The target is an aldehyde-activating protein from a Rhodospirillaceae bacterium, possibly shown here as a single domain. The binder is a 94-residue minibinder: a leading loop, then three helices.

Target sequence: MRIDGRCHCGNLGFALETALTWETLRPRECDCSFCRAHAARCVSDPQGRAAIFVADPDRLVRYRFGLRTAAFLLCGNCGVYIGAWAEEEQGGFATLNLRATAHRDRPGAATSYGHETAEGRRARRRKRWTPAELRLGAAPPDAPGTA

The site combines strands, loops and a helix. One side offers nonpolar surface, including A15, F53, F93, A109 and P131. The other is a strongly basic helical stretch, R121 to R128, with acidic E116 and E119 nearby.

Starting binder sequence: LHFHFSPAFQRFIEQHQQQRQEQQQGANGAQVAQADLEEAIDFQESAQIQQGQLQDTEAVRQQRQQRRRRRQQVNEQQDQQQDQQQRRRRRQHA

Computed backbone of the complex, before any changes:
Amino acid sequence: MRIDGRCHCGNLGFALETALTWETLRPRECDCSFCRAHAARCVSDPQGRAAIFVADPDRLVRYRFGLRTAAFLLCGNCGVYIGAWAEEEQGGFATLNLRATAHRDRPGAATSYGHETAEGRRARRRKRWTPAELRLGAAPPDAPGTA
Amino acid sequence: LHFHFSPAFQRFIEQHQQQRQEQQQGANGAQVAQADLEEAIDFQESAQIQQGQLQDTEAVRQQRQQRRRRRQQVNEQQDQQQDQQQRRRRRQHA
Repeated sequence: MRIDGRCHCGNLGFALETALTWETLRPRECDCSFCRAHAARCVSDPQGRAAIFVADPDRLVRYRFGLRTAAFLLCGNCGVYIGAWAEEEQGGFATLNLRATAHRDRPGAATSYGHETAEGRRARRRKRWTPAELRLGAAPPDAPGTA
Repeated sequence: LHFHFSPAFQRFIEQHQQQRQEQQQGANGAQVAQADLEEAIDFQESAQIQQGQLQDTEAVRQQRQQRRRRRQQVNEQQDQQQDQQQRRRRRQHA
């Protein structure tokens, strides 16, 4: 299936392609203060793929905190958190926020990562997150003005 | 509306999926499979606690923490093996 997300103003978006079902996607609610403040419910598929679209790169916020091993992607215009990004040489790994999708009310479960070292966190993300491509200067396919 | 992934990204995905398959078939494949099962158990227990079907006792919390520690160790071992295999492949192209 394909899960499409976007921020409120349309500057940021994503498309997640996954063979998983909703039962096996297991939306995760990280219990850290940042994710709780956003009521974030994130999904990933290490055997899937995703594209992250950024129409205006000057309005992309890459927020880093804690161990600073990933960038949390927020729209600099409307403030919506769409997901987290761990950059690699030819792409990266992402976990994507269902709150930015039509599936925002699907249930998840609380998950804690506070015990992890920086090395352990990077290793888990390479194993669990979705291979993703970050596209700067490219509008989401369902940009405002499409049906 | 359609979009296409870049050829460089397609190669990134192919290399990543090949590395995952090699780890599942390697000497530590049973440890990897057990770690994946324990992750599913932890998620299900979290959902059951939220629904009131399981009490969040100290014993349950300790078991879940131990499973998380084991998974981290397996993941770090897999990363170390991937880094060694990547160095061998890069030497063939230098």

At the start, the binder's F3, F5, F9, F12 and F43 cover nonpolar parts of the site, while D36, E39 and D79 pair with basic residues. Everything below, structures and outcomes alike, is computed from predicted models of the interface, not measured. Each step is compared with the reference, the best design so far.

## Step 1: Q72E

Problem: Would you be able to tell me whether Q72E damages the interface between this binder and the target? Q72, on helix 3, rests against the target's G120.

Solution: No, predicted binding likely holds, and the reference stays as it is. E72 hydrogen-bonds to T117 and touches E116. That second neighbour is also acidic, so repulsion may offset the new bonds.

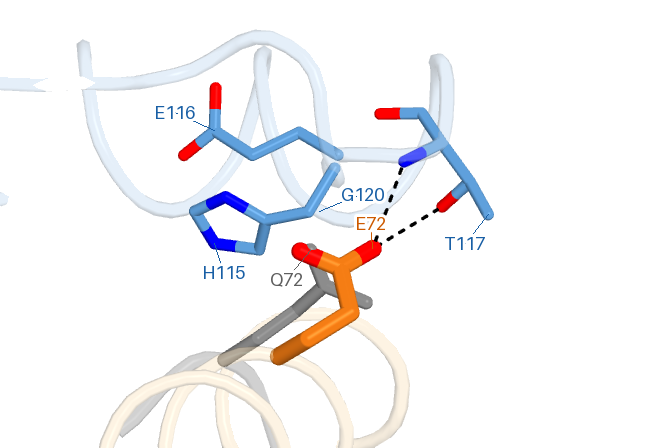
Q72E, with the old side chain in gray, the new one in orange and the target's H115, E116, T117 and G120 in blue. Dashes in these pictures mark polar contacts in a single prediction; the description keeps to bonds found in a majority of the models.

## Step 2: F12R

Problem: Can F12R be regarded as beneficial for engagement of the target? F12, on helix 1, packs against the target's E88, Q90, G91, G92, F93 and P131.

Solution: No, it is predicted to be detrimental, and it is dropped. R12 hydrogen-bonds to the backbone of Q90, G92 and A132, but keeps packing only with G91 and G92. The polar bonds probably don't repay the lost aromatic packing.

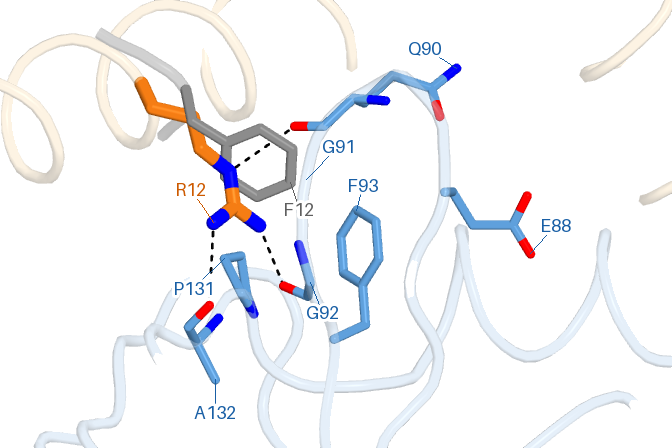
F12R beside the target's E88, Q90, G91, G92, F93, P131 and A132.

## Step 3: A27P

Problem: Predict the outcome of A27P on complex formation with the target. A27 sits in the loop between helices 1 and 2 and has no steady contact with the target.

Solution: Complex formation is predicted to be favoured, and A27P joins the reference. P27 doesn't touch the target either, so the contacts don't explain the gain. Proline is a rigid residue, and a stiffer loop is one possible reason.

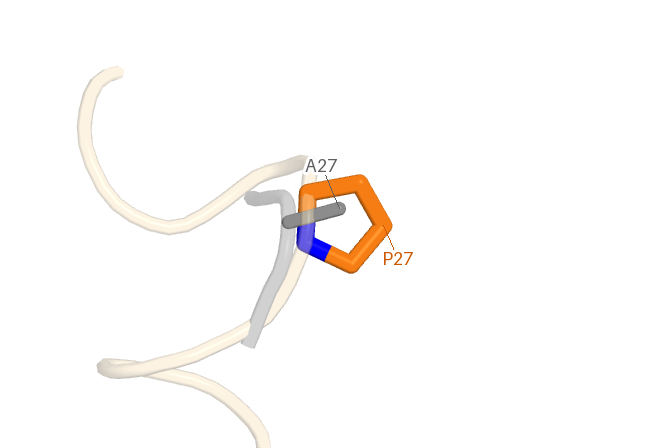
A27P in its loop, with no target residue close enough to be drawn.

## Step 4: F43E

Problem: What verdict would you give F43E for binding the target? F43, on helix 2, packs against the target's R26, P27, R28 and A109.

Solution: Strongly unfavourable; predicted binding drops a long way, and the change is dropped. E43 forms salt bridges with R28 and R128, but its packing is gone. Charge pairing apparently can't replace a large nonpolar side chain here.

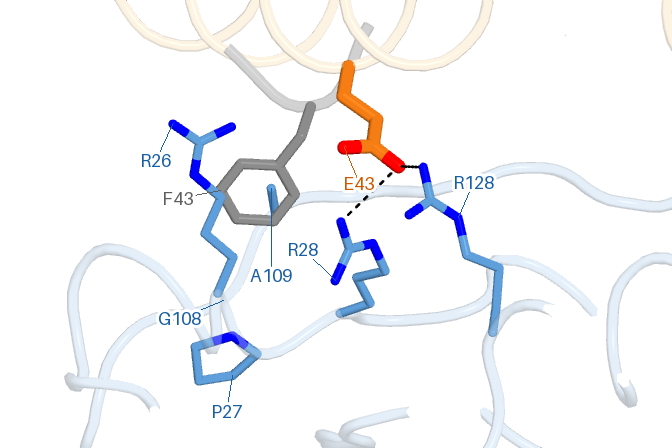
F43E beside the target's R26, P27, R28, G108, A109 and R128.

## Step 5: Q17R

Problem: Would you be able to tell me whether Q17R damages the interface? Q17, on helix 1, hydrogen-bonds through its side chain to the backbone of the target's P46.

Solution: No, it likely benefits predicted binding, and Q17R joins the reference. R17 bonds to the backbone of P46, Q47 and G48, and packs on Q47. Arginine's longer side chain probably lets it engage more of this loop.

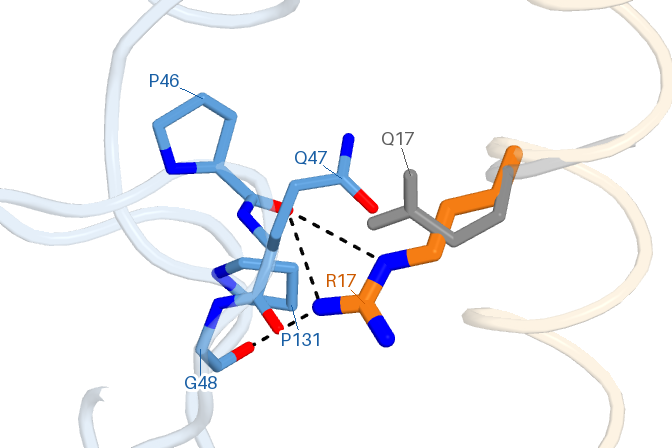
Q17R beside the target's P46, Q47, G48 and P131.

## Step 6: A47L

Problem: Can A47L be regarded as beneficial for engagement of the target? A47, on helix 2, only grazes the target's A109.

Solution: No, it is predicted to be detrimental, and it is dropped. L47 does pack on A109, but elsewhere S6 loses its backbone hydrogen bond to E133, and R17 loses its bond to the backbone of P46. Those losses may outweigh the added contact.

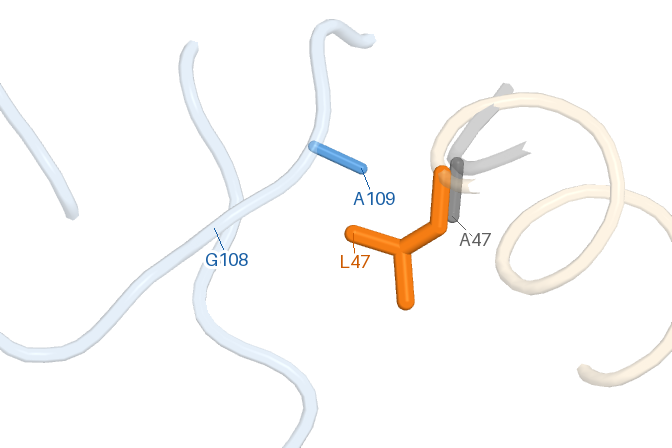
A47L beside the target's G108 and A109.

## Step 7: F3L, R68Q and E76I

Problem: Predict the outcome of F3L, R68Q and E76I together on complex formation. In the leading loop, F3 packs on the target's R2, A15, F53 and P141. On helix 3, R68 packs on H115, while E76 bonds to T117 and the backbone of G120 but sits close to acidic E119.

Solution: Complex formation is predicted to be favoured, and all three changes join the reference. L3 packs on R2, A15 and E17, Q68 still meets H115, and I76 still packs on E119 and G120. Removing the like charge beside E119 may help, but this step can't separate the three contributions.

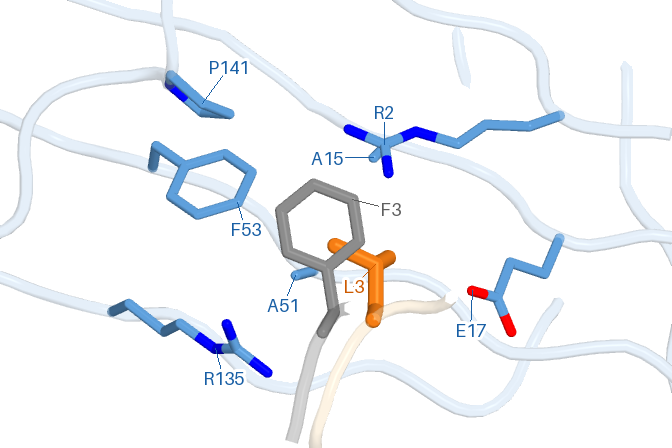
F3L beside the target's R2, A15, E17, A51, F53, R135 and P141.

## Step 8: F43Y, S46N and D83Q

Problem: What verdict would you give F43Y, S46N and D83Q for binding the target? F43 packs as before, S46 on helix 2 bonds to the backbone of the target's A110, and D83 on helix 3 forms salt bridges with R122 and R126.

Solution: Neutral; predicted binding is flat, and the reference stays. Y43 keeps the packing and adds a bond to the backbone of P27, and N46 keeps its bond to A110. Q83 is uncharged and loses both salt bridges, a loss that may be balanced elsewhere.

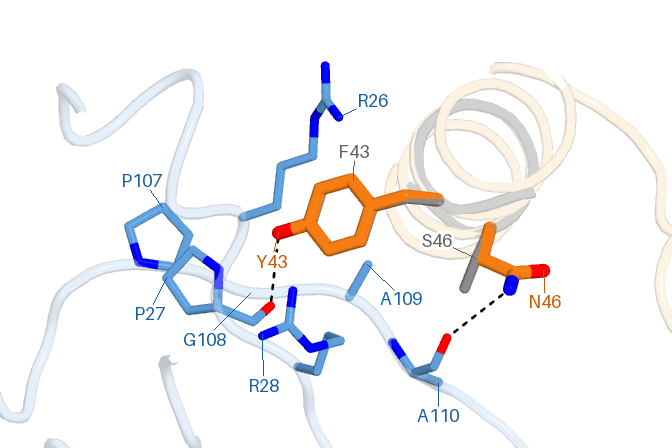
F43Y and S46N beside the target's R26, P27, R28, P107, G108, A109 and A110.

## Step 9: F43Y

Problem: Would you be able to tell me whether F43Y, now alone, damages the interface? F43 still packs on the target's R26, P27, R28 and A109.

Solution: No, predicted binding likely holds, and the reference stays. Y43 touches the same four residues and bonds to the backbone of P27. Keeping an aromatic ring probably preserves the packing, while the extra bond brings no clear gain.

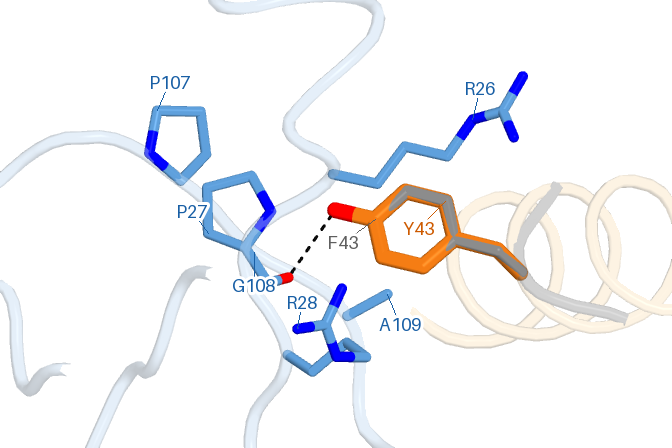
F43Y beside the target's R26, P27, R28, P107, G108 and A109.

## Step 10: A40E

Problem: Can A40E be regarded as beneficial for engagement of the target? A40, on helix 2, makes only slight contact with the target's R26.

Solution: No, it is predicted to be inconsequential, and the reference stays. E40 packs on R26 and forms a salt bridge with it. The charges match well, yet the added pair seems to contribute little overall.

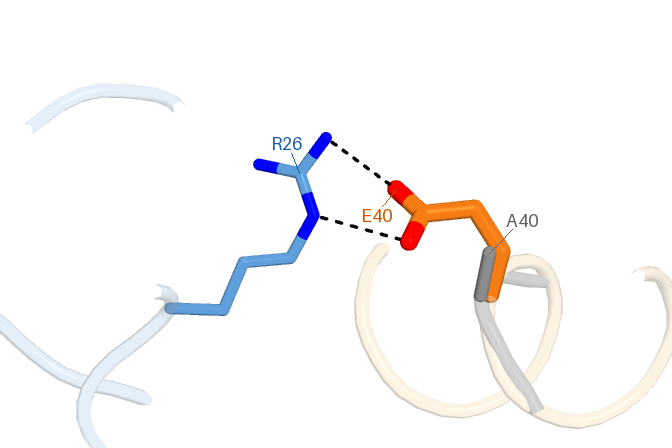
A40E beside the target's R26.

## Step 11: F43Y, A47L and D83Q

Problem: Predict the outcome of F43Y, A47L and D83Q together on complex formation. F43 packs on the target's R26, P27, R28 and A109, A47 brushes A109, and D83 pairs with R122 and R126.

Solution: Predicted to leave complex formation unaffected, so the reference stays. Y43 gains its bond to the backbone of P27, L47 packs on A109, and Q83 gives up its salt bridges. Gains and losses may cancel, but the mixture hides each change's share.

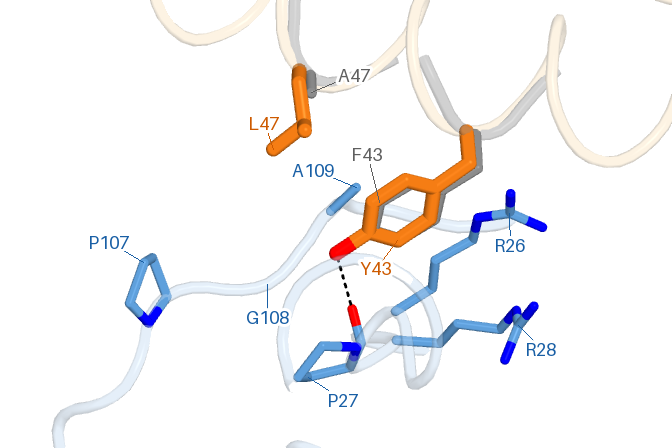
F43Y and A47L beside the target's R26, P27, R28, P107, G108 and A109.

## Step 12: S46N

Problem: What verdict would you give S46N, now alone, for binding the target? The side chain of S46 bonds to the backbone of the target's A110.

Solution: Neutral; predicted binding is flat, and the reference stays. N46 makes the same bond. Both side chains are polar, which probably explains why the swap matters so little.

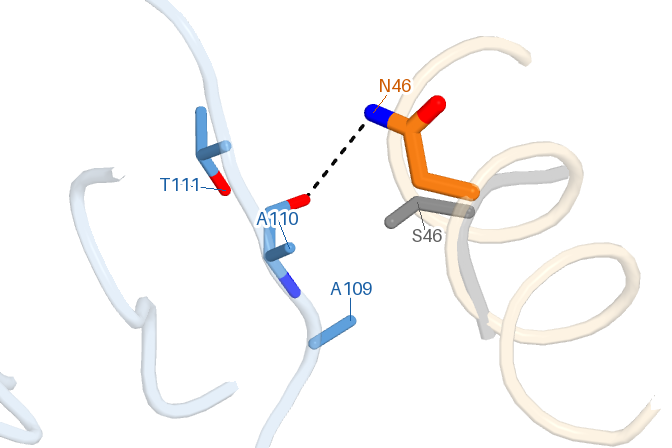
S46N beside the target's A109, A110 and T111.

## Step 13: F43Y, Q72E and N75D

Problem: Would you be able to tell me whether F43Y, Q72E and N75D together damage the interface? F43 packs as before. Q72 now bonds to the target's T117 and packs on E116 and G120, while N75, also on helix 3, packs on A123 and bonds to K127.

Solution: No, predicted binding likely holds, and the reference stays. Y43 adds its bond to P27, and E72 keeps its bonds to T117. D75 stays on A123 and forms salt bridges with K127 and R128, as suits an acid among basic residues, though no net gain appears.

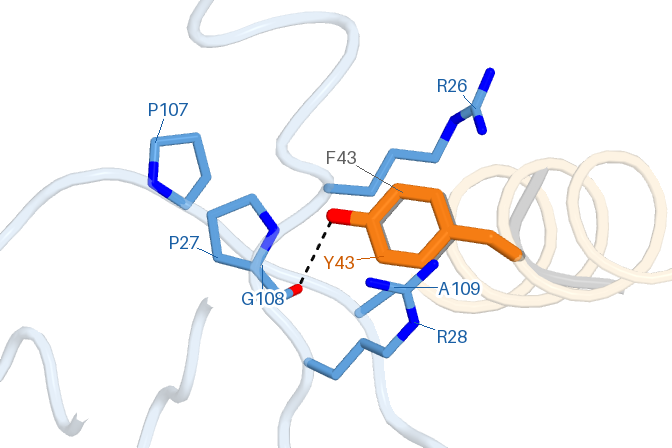
F43Y beside the target's R26, P27, R28, P107, G108 and A109.

## Step 14: H2W, E39Q and F43E

Problem: Can H2W, E39Q and F43E together be regarded as beneficial for engagement of the target? H2, in the leading loop, hardly meets the target's E17. E39, on helix 2, packs on R128 and forms a salt bridge with it, and F43 packs as before.

Solution: No, the set is predicted to be detrimental, and it is dropped. W2 gains nothing firm, Q39 loses its salt bridge, and E43 trades most of its packing for salt bridges with R26 and R128. Lost nonpolar packing at 43 is a likely contributor, but the blame can't be divided.

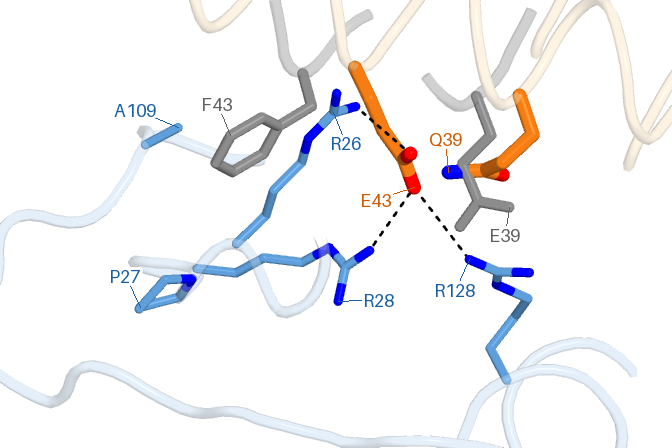
F43E and E39Q beside the target's R26, P27, R28, A109 and R128.

## Step 15: Q72E

Problem: Predict the outcome of Q72E on complex formation, now against the updated reference. Q72 packs on the target's E116 and G120 and bonds to T117.

Solution: Predicted to leave complex formation unaffected, so the reference stays. E72 keeps every one of those contacts. Its negative charge beside E116 may cancel any benefit.

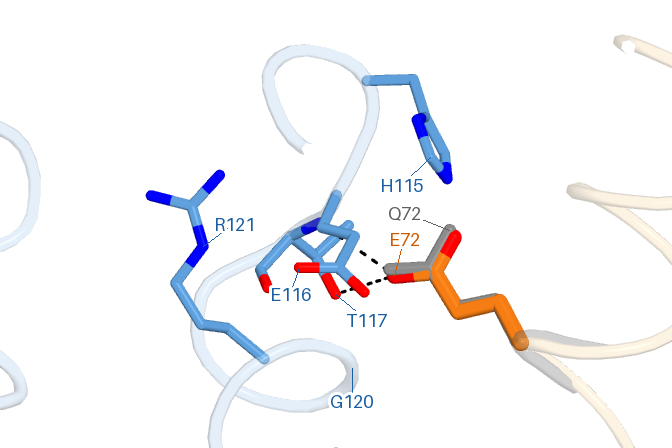
Q72E beside the target's H115, E116, T117, G120 and R121.

## Step 16: L3F

Problem: What verdict would you give L3F, which restores the starting residue, for binding the target? L3 packs on the target's R2, A15 and E17, and its backbone bonds to E17.

Solution: Neutral; predicted binding is flat, and the reference keeps L3. F3 packs on the same residues plus F53, but loses the backbone bond. Both side chains are nonpolar, so either probably suits this patch.

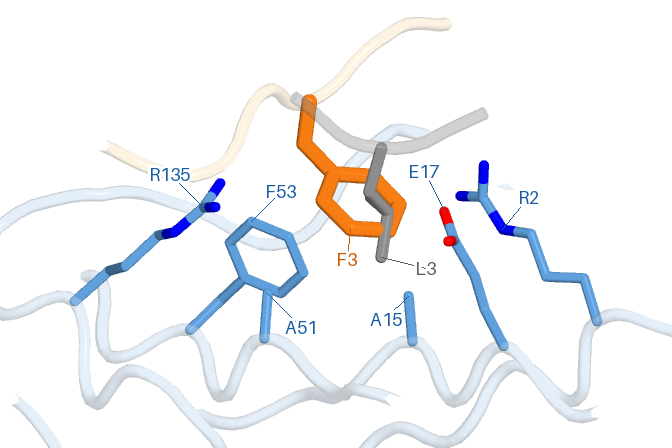
L3F beside the target's R2, A15, E17, A51, F53 and R135.

## Step 17: A8G

Problem: Would you be able to tell me whether A8G damages the interface? A8, on helix 1, has only marginal contact with the target's Q90.

Solution: No, predicted binding likely holds, and the reference stays. G8 meets Q90 just as lightly. Elsewhere, L1 loses its backbone bond to R2 and D36 its salt bridge with R128, with no clear overall cost.

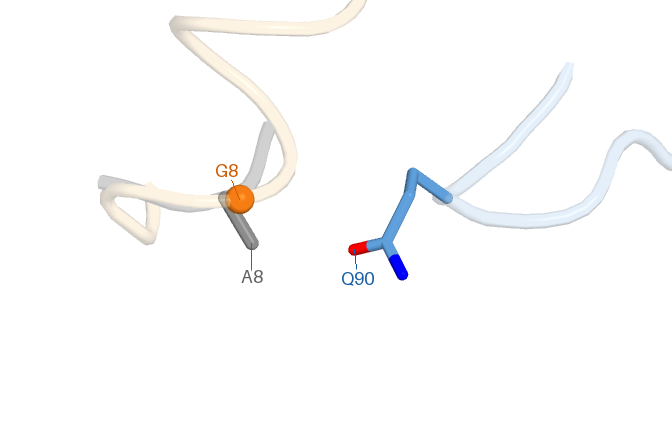
A8G beside the target's Q90.

## Step 18: N75I

Problem: Can N75I be regarded as beneficial for engagement of the target? N75 packs on the target's A123 and hydrogen-bonds to K127.

Solution: No, it is predicted to be detrimental, and it is dropped. I75 packs on A123 and K127, but its nonpolar side chain can't hydrogen-bond to K127. That lost polar contact may be the reason.

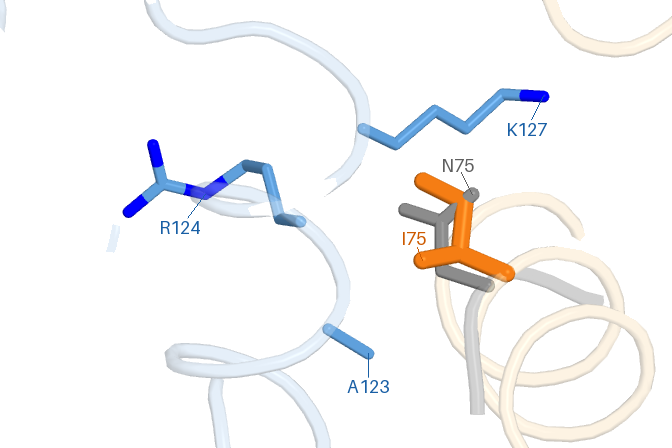
N75I beside the target's A123, R124 and K127.

## What this target wants from a binder

The best design is the reference after step 7, carrying F3L, Q17R, A27P, R68Q and E76I. It is predicted to be far better than the start, though whether it really binds is unknown.

Final binder sequence: LHLHFSPAFQRFIEQHRQQRQEQQQGPNGAQVAQADLEEAIDFQESAQIQQGQLQDTEAVRQQRQQRQRRRQQVNIQQDQQQDQQQRRRRRQHA

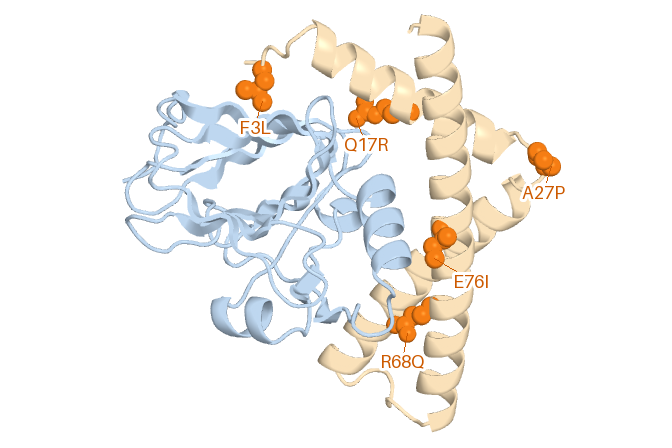
The whole final complex, with the target in pale blue, the binder in pale orange and the side chains that differ from the start as orange spheres.

The predictions favor large nonpolar side chains at the heart of the site. Position 43 wants an aromatic ring against P27 and A109: tyrosine matches phenylalanine, while glutamate alone is far worse despite its salt bridges. Position 12 also favors phenylalanine over arginine. Position 3 accepts leucine or phenylalanine.

Around that core, polar side chains do useful work. Arginine at 17 suits the backbone of the P46 to G48 loop. Position 46 needs only a small polar residue that can bond to A110. At 75, facing K127, asparagine is favored over isoleucine, and aspartate appears tolerated, though it was tried only alongside other changes.

The basic helix invites acids such as D36, E39 and D79, but extra charge pairs don't guarantee a gain: A40E adds one without benefit. Near E116 and E119, a new acid has little to offer, as Q72E shows twice. Isoleucine at 76 fits that picture, but its own effect was never isolated.

What to avoid, then, is trading buried packing for charge, or polar contacts for grease. Be wary of added bulk at 47 too: leucine alone is predicted to hurt, though it is neutral in one combination. And proline at 27 is a reminder that a residue away from the interface can still matter.